# Reading a nanobody interface on an FHA domain

A positively charged arginine sits in a loop of this target, next to a tyrosine and a short walk from a pair of asparagines. A binder that settles here has to answer a charge, an aromatic ring and several polar groups at once.

The target is an FHA domain-containing protein from an unclassified *Variovorax*; FHA domains are best known for recognising phosphothreonine. The binder is a nanobody. All the structures and rankings below were computed, not measured, and whether any of these designs really binds is unknown.

Target sequence: MKRSLIQLDHGLSKLTILPSNNVVIGRDSVCDVVVYDERVSRQHVRIAMSRYTSGILDLSSRNGLYVNGFKVKAGQLRHLDVIRIGNTRFRFFETAPVGPDSALALMQST

Starting nanobody: QVQLVESGGGLVQAGGSLRLSCAASGSTSEFNGIGWYRQAPGKQRELVAAIFVFGIIKYADSVKGRFTLSRDNAKNTVYLQMNSLKPEDTAVYYCNVEDDEEYWGQGTQVTVSS

Co-folded model of the target and the binder:
């Protein structure tokens, strides 16, 4: 199963399954995750994921990147961390890892 | 396409040292992860040490304090300095590179005799 985000502060939380190991989040429609928030830059952050770790990088955004309330330029993402960009918050979810020898039914496939 | 060139394995007495190297070349110079995994007979492949994006470095608990991962960014090469080797470290060591795809080296045997 792939990592996912749940956007907070919208009543009914929507699960967004991250489509690849490198995703850009931003206001621009070409981003992998599009956010409708005027305080979010066109390309705001990049989440980069591997088998054992996930990280997030601020792409020189206007309003910065906050992880668990702290402004950061880059850092590790852990299960249940809260990401804030502009006025938009996400909770980050890790899933069971899938290795080259164990593409299991735990995921909807790799 | 990413190509991996591994070196440095071999036979060593317990308490000795080895230095593994893995040079990555190909279509990208940025990786989500680059490092070393190992597999002993009858066991699952496990992470030993890797450098992940944004300066994140992870070591297996069993090697912390004994193994040191380092990187030469100009050569896109990672090194694993293995000190105070134990027979339990005997395994095939694999270089691994992760991006949207995953690449493995052919593996190098490390054998630690008691």
């Amino acid at each position: 199963m792939k990592r996912s985000l749940i956007q907070l502060d919208h009543g009914l939380s929507k699960l967004t399954i991250l489509p690849s190991n490198n995703v850009v989040i931003g206001r621009d429609s070409v981003c992998d995750v599009v956010v409708y928030d005027e305080r979010v830059s066109r390309q705001h952050v990049r989440i980069a994921m591997s088998r054992y770790t996930s990280g997030i990088l601020d792409l020189s955004s206007r309003n910065g990147l906050y992880v668990n309330g702290f402004k950061v330029k880059a850092g590790q993402l852990r299960h249940l961390d809260v990401i804030r960009i502009g006025n938009t918050r996400f909770r980050f979810f890790e899933t069971a890892p899938v290795g080259p020898d164990s593409a299991l039914a735990l995921m909807q496939s790799t | 396409q990413v190509q991996l060139v591994e070196s440095g394995g071999g036979l060593v007495q317990a308490g000795g040292s080895l230095r593994l190297s893995c040079a990555a070349s190909g279509s990208t110079s940025e990786f989500n992860g680059i490092g070393w995994y190992r597999q002993a007979p009858g066991k699952q492949r496990e992470l030993v040490a890797a450098i992940f994006v944004f300066g994140i470095i992870k070591y297996a608990d069993s090697v912390k304090g004994r193994f040191t991962l380092s990187r030469d960014n100009a050569k896109n090469t990672v090194y694993l300095q293995m000190n105070s080797l134990k027979p339990e470290d005997t395994a095939v060591y694999y270089c691994n590179v992760e991006d949207d795809e995953e690449y493995w080296g052919q593996g190098t045997q490390v054998t630690v005799s008691s």

Residues are numbered sequentially along each chain, not by an antibody scheme.

The arginine is the target's Arg51, the tyrosine its Tyr52, and the asparagines Asn21 and Asn22. In the starting model, the nanobody's CDR3 brings acids to this area: Glu102 forms a salt bridge with Arg51, Glu98 also contacts Arg51, and Asp99 and Asp100 hydrogen-bond to the asparagines. CDR1 adds Asn32, which bonds to Asn21, Asn22 and Met49. CDR2 lays Phe52, Val53, Phe54 and Ile56 over the neighbouring strands. Framework residues Tyr37 and Leu47 pack against Tyr52.

Each trial made its substitutions together on the running best, the best-ranked design so far.

## Trial 1: threonine in place of Ile56, alanine in place of Glu102

With threonine in place of Ile56 and alanine in place of Glu102, the design ranked far worse, and the starting design remained the running best. Ile56 had packed on the target's Gln76, and Glu102 had held the salt bridge with Arg51. The new model gave no reliable placement for either replacement. Alanine has no charge to offer Arg51, which may account for part of the drop.

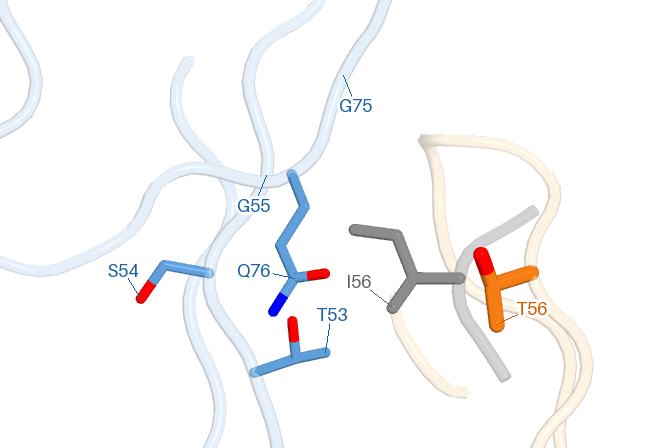
Close-up of threonine (orange) in place of Ile56 (gray), with the target's Thr53, Ser54, Gly55, Gly75 and Gln76 in blue. Only one of the repeated predictions is pictured each time, with dashes for its possible hydrogen bonds; the discussion ignores those that don't recur across predictions.

## Trial 2: histidine in place of Asn32, threonine in place of Ile56

Histidine in place of Asn32, again with threonine in place of Ile56, made the modelled interaction much weaker, so the start was kept. The Asn32 side chain had hydrogen-bonded to Asn22 and to the backbone of Asn21 and Met49, while packing on Ala48 and Met49. Histidine is polar too, but bulkier, and perhaps could not fit the same small, polar spot. The model was too uncertain to show where it went.

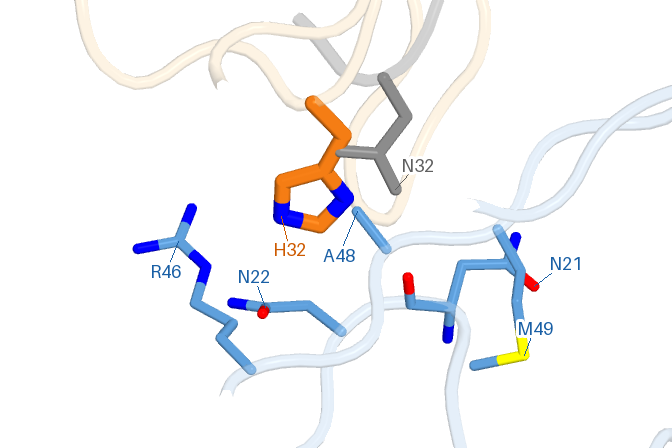
Close-up of histidine in place of Asn32, with the target's Asn21, Asn22, Arg46, Ala48 and Met49 drawn.

## Trial 3: serine in place of Ile56, proline in place of Lys58, alanine in place of Asp100

This trial put serine in place of Ile56, proline in place of Lys58 and alanine in place of Asp100. It ranked far worse and was dropped. Lys58, in CDR2, had made only marginal contact with Tyr52. Asp100 had done more, its side chain bonding to Asn22 and to the backbone of both asparagines. Alanine cannot make those side-chain hydrogen bonds, a likely part of the loss, though three changes at once leave the shares unknown.

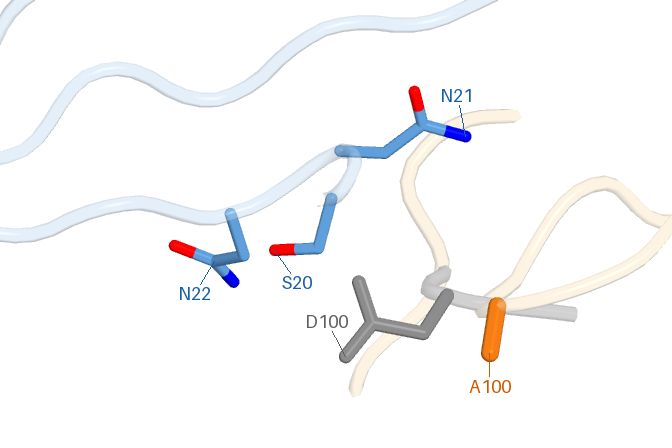
Close-up of alanine in place of Asp100, with the target's Ser20, Asn21 and Asn22 drawn.

## Trial 4: isoleucine in place of Asn32, threonine in place of Phe52, histidine in place of Asp99

Isoleucine replaced Asn32, threonine replaced Phe52 and histidine replaced Asp99. The result ranked far worse, and the starting design stood. Phe52 had packed on Ser50, Tyr52 and Thr53 of the target. Asp99 had bonded to Asn22, and through its backbone to Asn21. Isoleucine cannot replace the hydrogen bonds of Asn32, which probably hurt; no dependable pose emerged to show more.

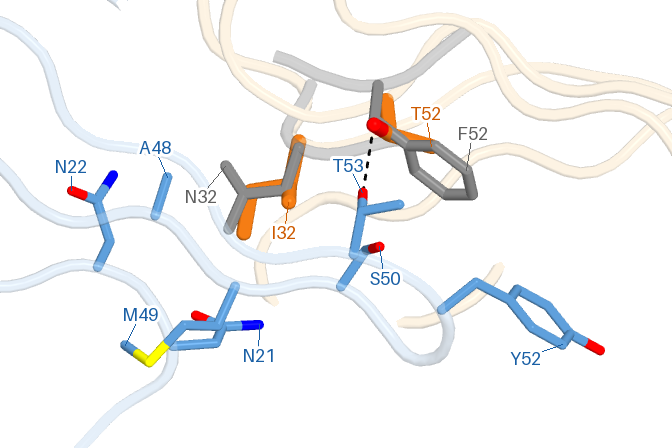
Close-up of isoleucine in place of Asn32 and threonine in place of Phe52, with the target's Asn21, Asn22, Ala48, Met49, Ser50, Tyr52 and Thr53 drawn.

## Trial 5: leucine in place of Phe52 and Phe54, glutamate in place of Asp99

Leucine in place of both Phe52 and Phe54, with glutamate in place of Asp99, also left the modelled interaction much weaker. The start was retained. Phe54 had covered a broad patch of the target: Arg46, Ala48, Gly55, Ile56, Leu57 and Ala74. Leucine is greasy but has no flat ring, so it may cover less of that surface. Glutamate kept the charge of Asp99 on a longer side chain, and the model could not place it with confidence.

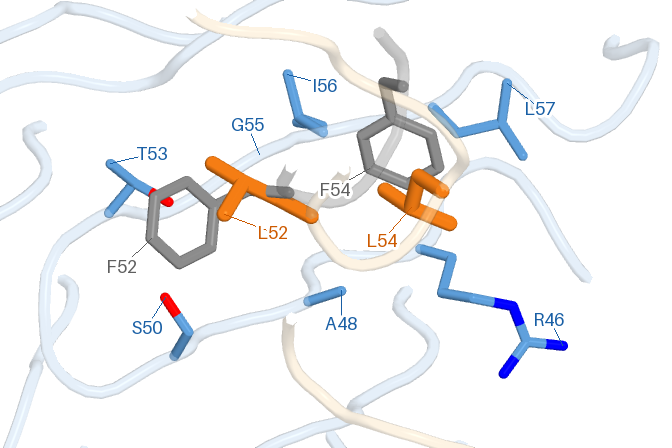
Close-up of leucine in place of Phe54 and Phe52, with the target's Arg46, Ser50, Ala48, Thr53, Gly55, Ile56 and Leu57 drawn.

## Trial 6: leucine in place of Glu30, tyrosine in place of Phe52, leucine in place of Asp100

Here leucine took the place of Glu30, tyrosine that of Phe52 and leucine that of Asp100. The design ranked far worse and was not kept. Glu30, in CDR1, had only grazed Arg46. Tyrosine preserves the aromatic ring of Phe52, whereas leucine removes every polar group from the side chain at position 100. That second change is the more plausible culprit, but the trial does not separate them.

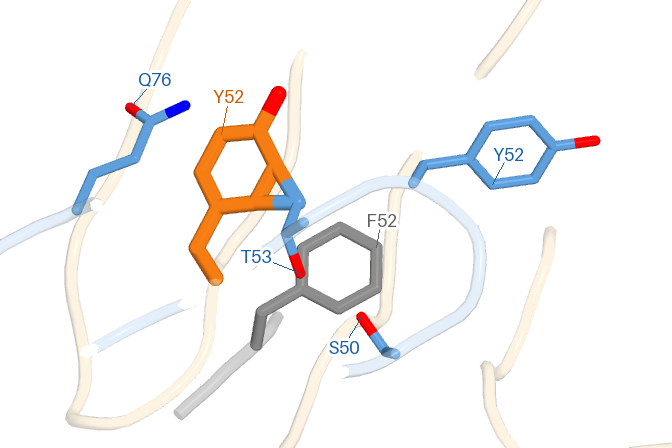
Close-up of tyrosine in place of Phe52, with the target's Ser50, Tyr52, Thr53 and Gln76 drawn.

## Trial 7: valine in place of Phe54, proline in place of Ile56, isoleucine in place of Asp100

Valine in place of Phe54, proline in place of Ile56 and isoleucine in place of Asp100 ranked worse, and the start remained in front. This time the new contacts could be read. Val54 packed on Gly55, Gly75 and Gln76, Pro56 just reached Gln76, and Ile100 only skimmed the two asparagines. Asn32 lost its bond to Asn22, and the backbone of Asp99 lost its bond to Asn21. Isoleucine's lack of polar groups probably contributed. New packing by Val53 on Leu57 and by Lys58 on Tyr52 did not make up the difference.

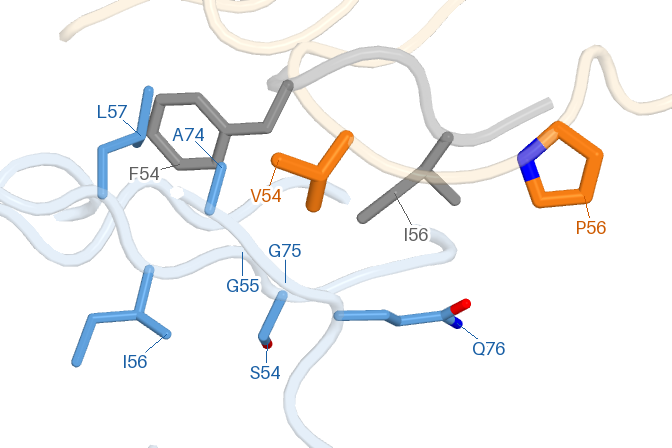
Close-up of valine in place of Phe54 and proline in place of Ile56, with the target's Ser54, Gly55, Ile56, Leu57, Ala74, Gly75 and Gln76 drawn.

## Trial 8: proline in place of Phe52, leucine in place of Ile56

With proline in place of Phe52 and leucine in place of Ile56, the design ranked worse, leaving the start as the running best. Phe52's packing on Ser50, Tyr52 and Thr53 was put at risk, while leucine kept position 56 greasy. Proline has no aromatic ring, which may have cost contact with the target, but neither new residue was placed clearly enough to check.

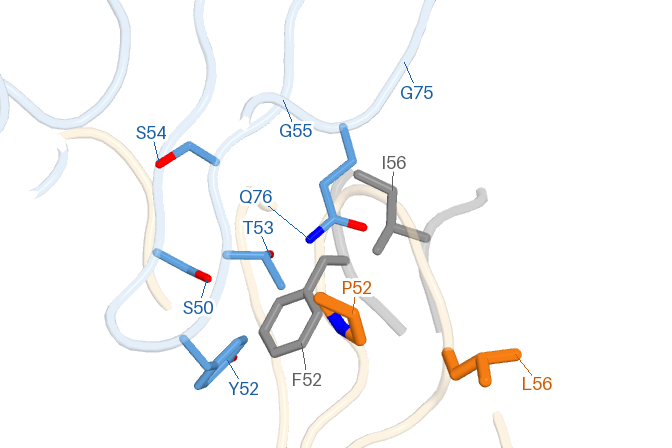
Close-up of proline in place of Phe52 and leucine in place of Ile56, with the target's Ser50, Tyr52, Thr53, Ser54, Gly55, Gly75 and Gln76 drawn.

## Trial 9: aspartate in place of Glu30, alanine in place of Gly33, glutamate in place of Asp100

Aspartate in place of Glu30, alanine in place of Gly33 and glutamate in place of Asp100 ranked better. All three were carried forward in a new running best. Glu100 kept the hydrogen bonds of Asp100 to Asn21 and Asn22 and added packing on Asn21, perhaps because its side chain is longer. Ala33, in CDR1, lightly touched Ser50, where glycine had made no steady contact. Asp30 made none. Ile56, unchanged, now also packed on Thr53. Which substitution brought the gain is not resolved.

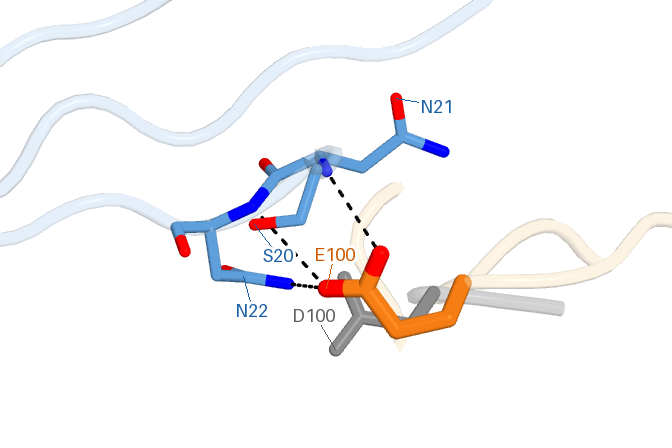
Close-up of glutamate in place of Asp100, with the target's Ser20, Asn21 and Asn22 drawn.

## Trial 10: glutamine in place of Ile56, asparagine in place of Glu98, serine in place of Asp99

Glutamine in place of Ile56, asparagine in place of Glu98 and serine in place of Asp99 made the modelled interaction much weaker, and the design from Trial 9 was kept. Glu98 had packed on Ser50 and Arg51 and bonded to the backbone of Arg51. This trial removed two negative charges from CDR3, a plausible handicap beside an arginine. The replacements had no trustworthy position in the model.

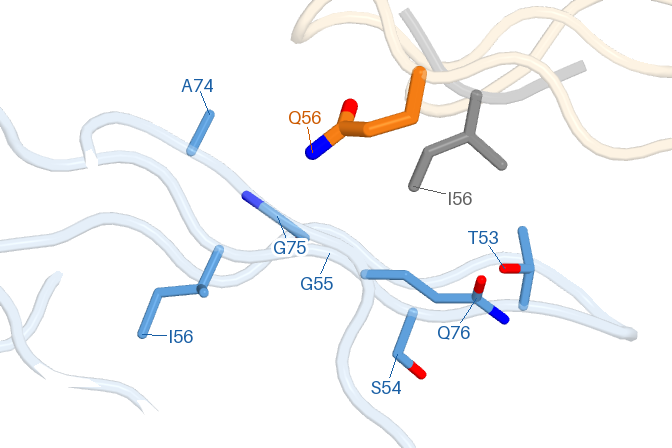
Close-up of glutamine in place of Ile56, with the target's Thr53, Ser54, Gly55, Ile56, Ala74, Gly75 and Gln76 drawn.

## Trial 11: glycine in place of Ile56, aspartate in place of Glu102

Glycine in place of Ile56 and aspartate in place of Glu102 ranked better, and both joined the running best. Gly56 gave up the packing on Thr53 and Gln76. Asp102 kept the salt bridge with Arg51, as its negative charge would allow. Elsewhere Asn32 gained a bond to Arg46 and Tyr37 one to Arg51, while Phe52 lost Ser50, Val53 lost Ala48 and Phe54 lost Arg46. With contacts both won and lost, the interface does not clearly explain the improvement.

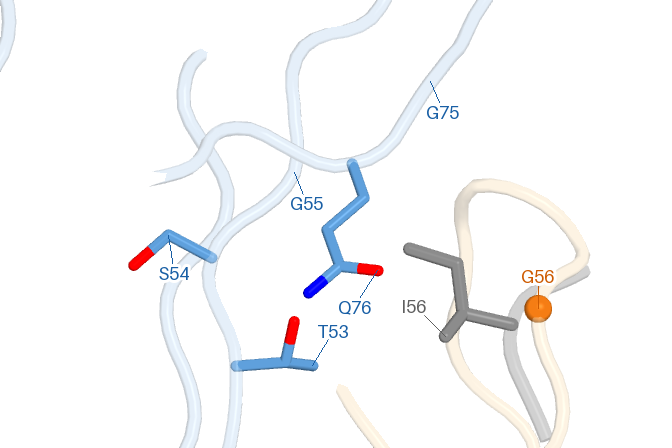
Close-up of glycine in place of Ile56, with the target's Thr53, Ser54, Gly55, Gly75 and Gln76 drawn.

## Trial 12: isoleucine in place of Phe54, asparagine in place of Asp102

Isoleucine in place of Phe54 and asparagine in place of Asp102 ranked far worse, so the design from Trial 11 stayed. Phe54 now packed on Thr53, Ser54, Gly55, Gly75 and Gln76, and Asp102 held the salt bridge. Asparagine is close to aspartate in size but uncharged, so it cannot form that salt bridge, a probable part of the loss. The share due to isoleucine is unknown.

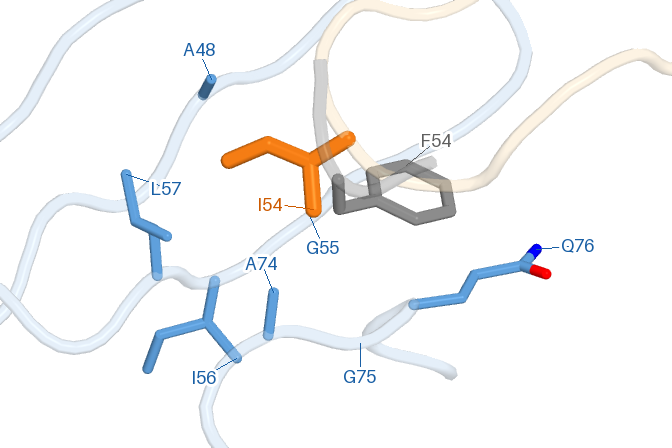
Close-up of isoleucine in place of Phe54, with the target's Ala48, Gly55, Ile56, Leu57, Ala74, Gly75 and Gln76 drawn.

## Trial 13: phenylalanine in place of Lys58, leucine in place of Asp99

Phenylalanine in place of Lys58 and leucine in place of Asp99 ranked far worse and went no further. The nanobody was modelled in a different pose. Lys58 had packed on Tyr52; Phe58 instead packed on Gly55, Ile56, Ala74 and Gly75. Leu99 had no steady contact, and the bonds of Asp99 to Asn21 and Asn22 were gone. Leucine's nonpolar side chain cannot replace the bond to Asn22, which may have helped loosen the original arrangement.

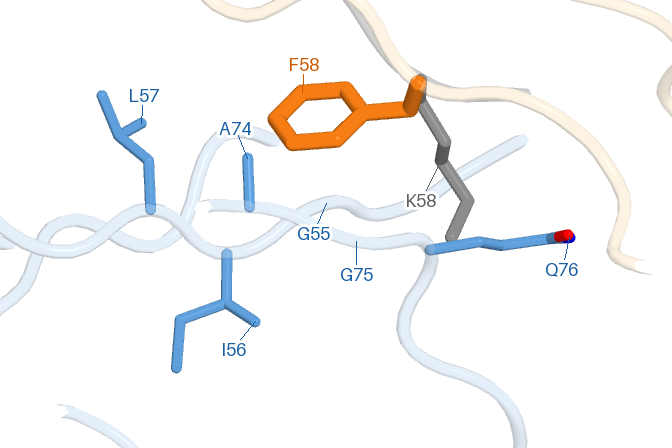
Close-up of phenylalanine in place of Lys58, the old binder laid onto the new pose, with the target's Gly55, Ile56, Leu57, Ala74, Gly75 and Gln76 drawn.

## Trial 14: tyrosine in place of Asp30, threonine in place of Asp102

Tyrosine in place of Asp30 and threonine in place of Asp102 ranked worse, and the running best was unchanged. Asp30 had only brushed Arg46, and Tyr30 found no steady contact at all. Thr102 made slight contact with Arg51 where Asp102 had formed a salt bridge. Threonine carries no charge, which probably explains much of the weakening.

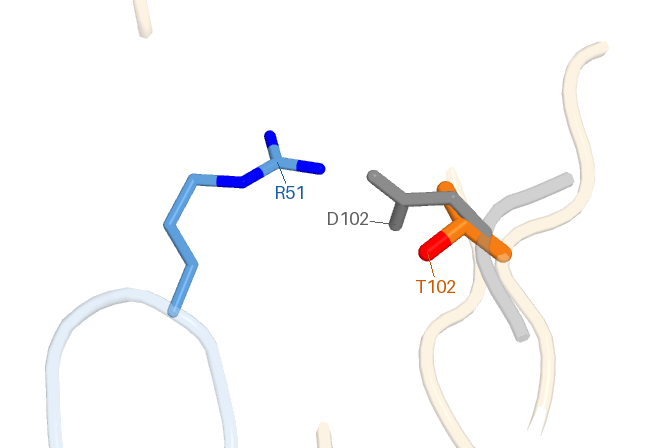
Close-up of threonine in place of Asp102, with the target's Arg51 drawn.

## Trial 15: methionine in place of Asn32, glutamate in place of Asn96, glutamine in place of Glu100

Methionine in place of Asn32, glutamate in place of Asn96 and glutamine in place of Glu100 ranked far worse, and the earlier design held its place. Asn32 had been bonding to Asn21, Asn22, Arg46 and Met49; Asn96, in CDR3, had touched Arg51 only lightly. Methionine cannot replace Asn32's network of hydrogen bonds, a likely cost. Glutamine stays polar but drops the charge of Glu100, and its own effect is hidden by the other changes.

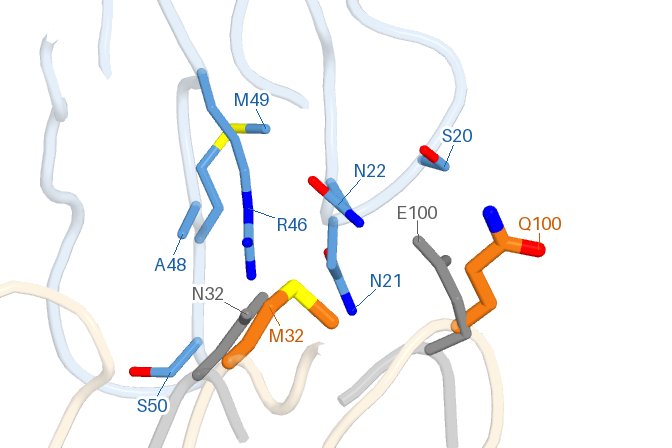
Close-up of methionine in place of Asn32 and glutamine in place of Glu100, with the target's Ser20, Asn21, Asn22, Arg46, Ala48, Met49 and Ser50 drawn.

## Trial 16: tryptophan in place of Asn32, asparagine in place of Ala33

Tryptophan in place of Asn32 and asparagine in place of Ala33 left the modelled interaction much weaker; neither was kept. Asn32 had both bonded to its neighbours and packed on Ala48, and Ala33 had lightly touched Ser50. Tryptophan is far larger than asparagine and may simply not fit there. No settled pose was available to confirm it.

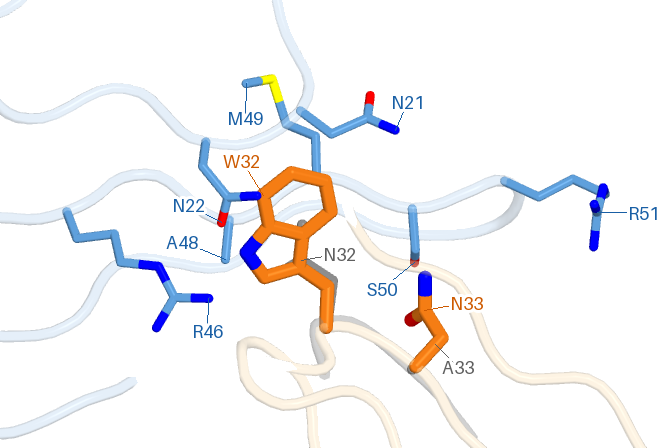
Close-up of tryptophan in place of Asn32 and asparagine in place of Ala33, the variant laid onto the earlier design's pose, with the target's Asn21, Asn22, Arg46, Ala48, Met49, Ser50 and Arg51 drawn.

## Trial 17: glutamate in place of Asp30, aspartate in place of Glu100

Glutamate in place of Asp30 and aspartate in place of Glu100 ranked about the same, so the running best stayed as it was. Both substitutions restored the starting residues. Asp100 kept the hydrogen bonds to Asn21 and Asn22 and lost only the packing on Asn21; Glu30 grazed Arg46 just as Asp30 had. Either acid seems able to serve at position 100, presumably because both carry the same charged group.

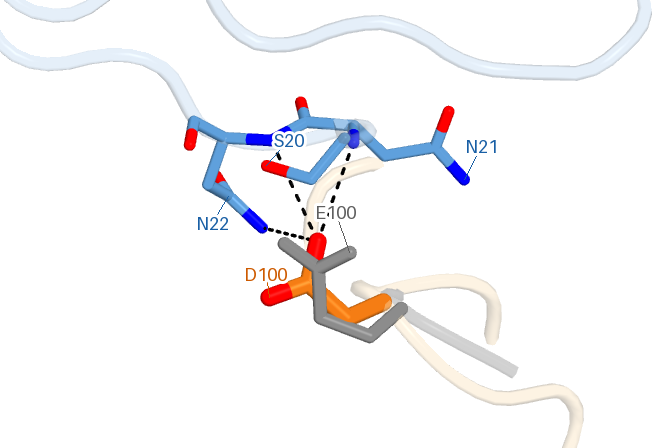
Close-up of aspartate in place of Glu100, with the target's Ser20, Asn21 and Asn22 drawn.

## Trial 18: histidine in place of Phe54, tyrosine in place of Glu100

Histidine in place of Phe54 and tyrosine in place of Glu100 ranked far worse and were rejected. Phe54 had packed across Thr53, Ser54, Gly55, Gly75 and Gln76, and Glu100 had bonded to both asparagines. Histidine is aromatic but more polar than phenylalanine, and tyrosine lacks the acid's charge. Either could have done the damage, and the model offered no firm placement to decide between them.

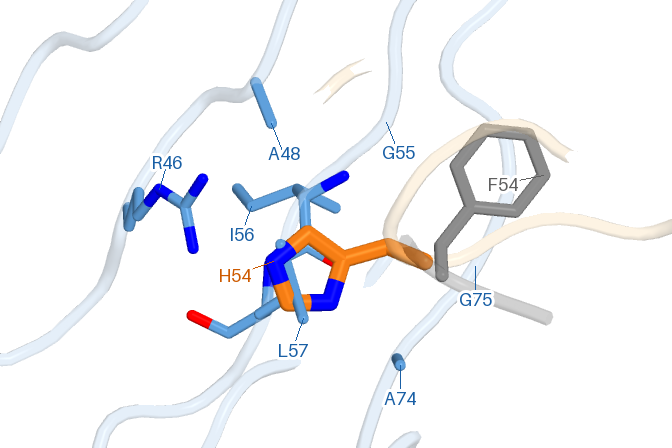
Close-up of histidine in place of Phe54, the variant laid onto the earlier design's pose, with the target's Arg46, Ala48, Gly55, Ile56, Leu57, Ala74 and Gly75 drawn.

## The final design

The overall best is the design from Trial 11. It differs from the start by Asp30, Ala33, Gly56, Glu100 and Asp102, and it ranked far better than the start, with moderate confidence in its predicted interface.

Final nanobody: QVQLVESGGGLVQAGGSLRLSCAASGSTSDFNAIGWYRQAPGKQRELVAAIFVFGGIKYADSVKGRFTLSRDNAKNTVYLQMNSLKPEDTAVYYCNVEDEEDYWGQGTQVTVSS

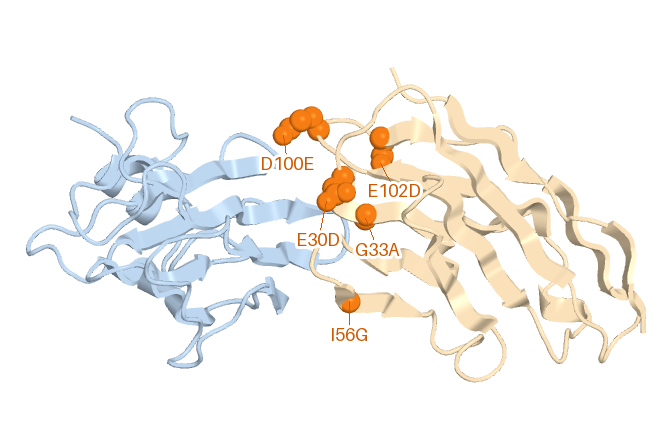
The whole final complex, with the target in pale blue, the binder in pale orange and the side chains that differ from the start as orange spheres.

## What this target wants from a binder

The predictions favor an acid at position 102, facing the target's Arg51. Glutamate and aspartate both kept the salt bridge, while alanine, asparagine and threonine all appeared in designs that ranked lower. They also favor an acid at position 100, beside Asn21 and Asn22, where the choice between aspartate and glutamate seems to matter little. Alanine, leucine, isoleucine, glutamine and tyrosine there all came with losses.

Position 99 looks stricter. Aspartate was in every leading design, and even glutamate appeared only in a much weaker one, so charge alone may not be enough. Glu98 is also worth keeping near Arg51, though it was tested just once, alongside other changes.

At position 32 the predictions favor asparagine, small and polar. Histidine, isoleucine, methionine and tryptophan each came with a large loss. In CDR2, phenylalanine is the safest choice at 52 and 54, against the strands around Thr53 and Gly55; no replacement tried at either position accompanied a gain. Lys58, packing on Tyr52, is best left alone on present evidence.

Position 56 does not appear to need a large side chain, since glycine sat in the best design. Nor does small size guarantee success, as serine there came with a large loss.

These lessons share one limit: every trial changed at least two residues, so no single substitution was ever tested alone. The clearest things to avoid are uncharged residues at 100 and 102, and greasy or bulky ones at 32.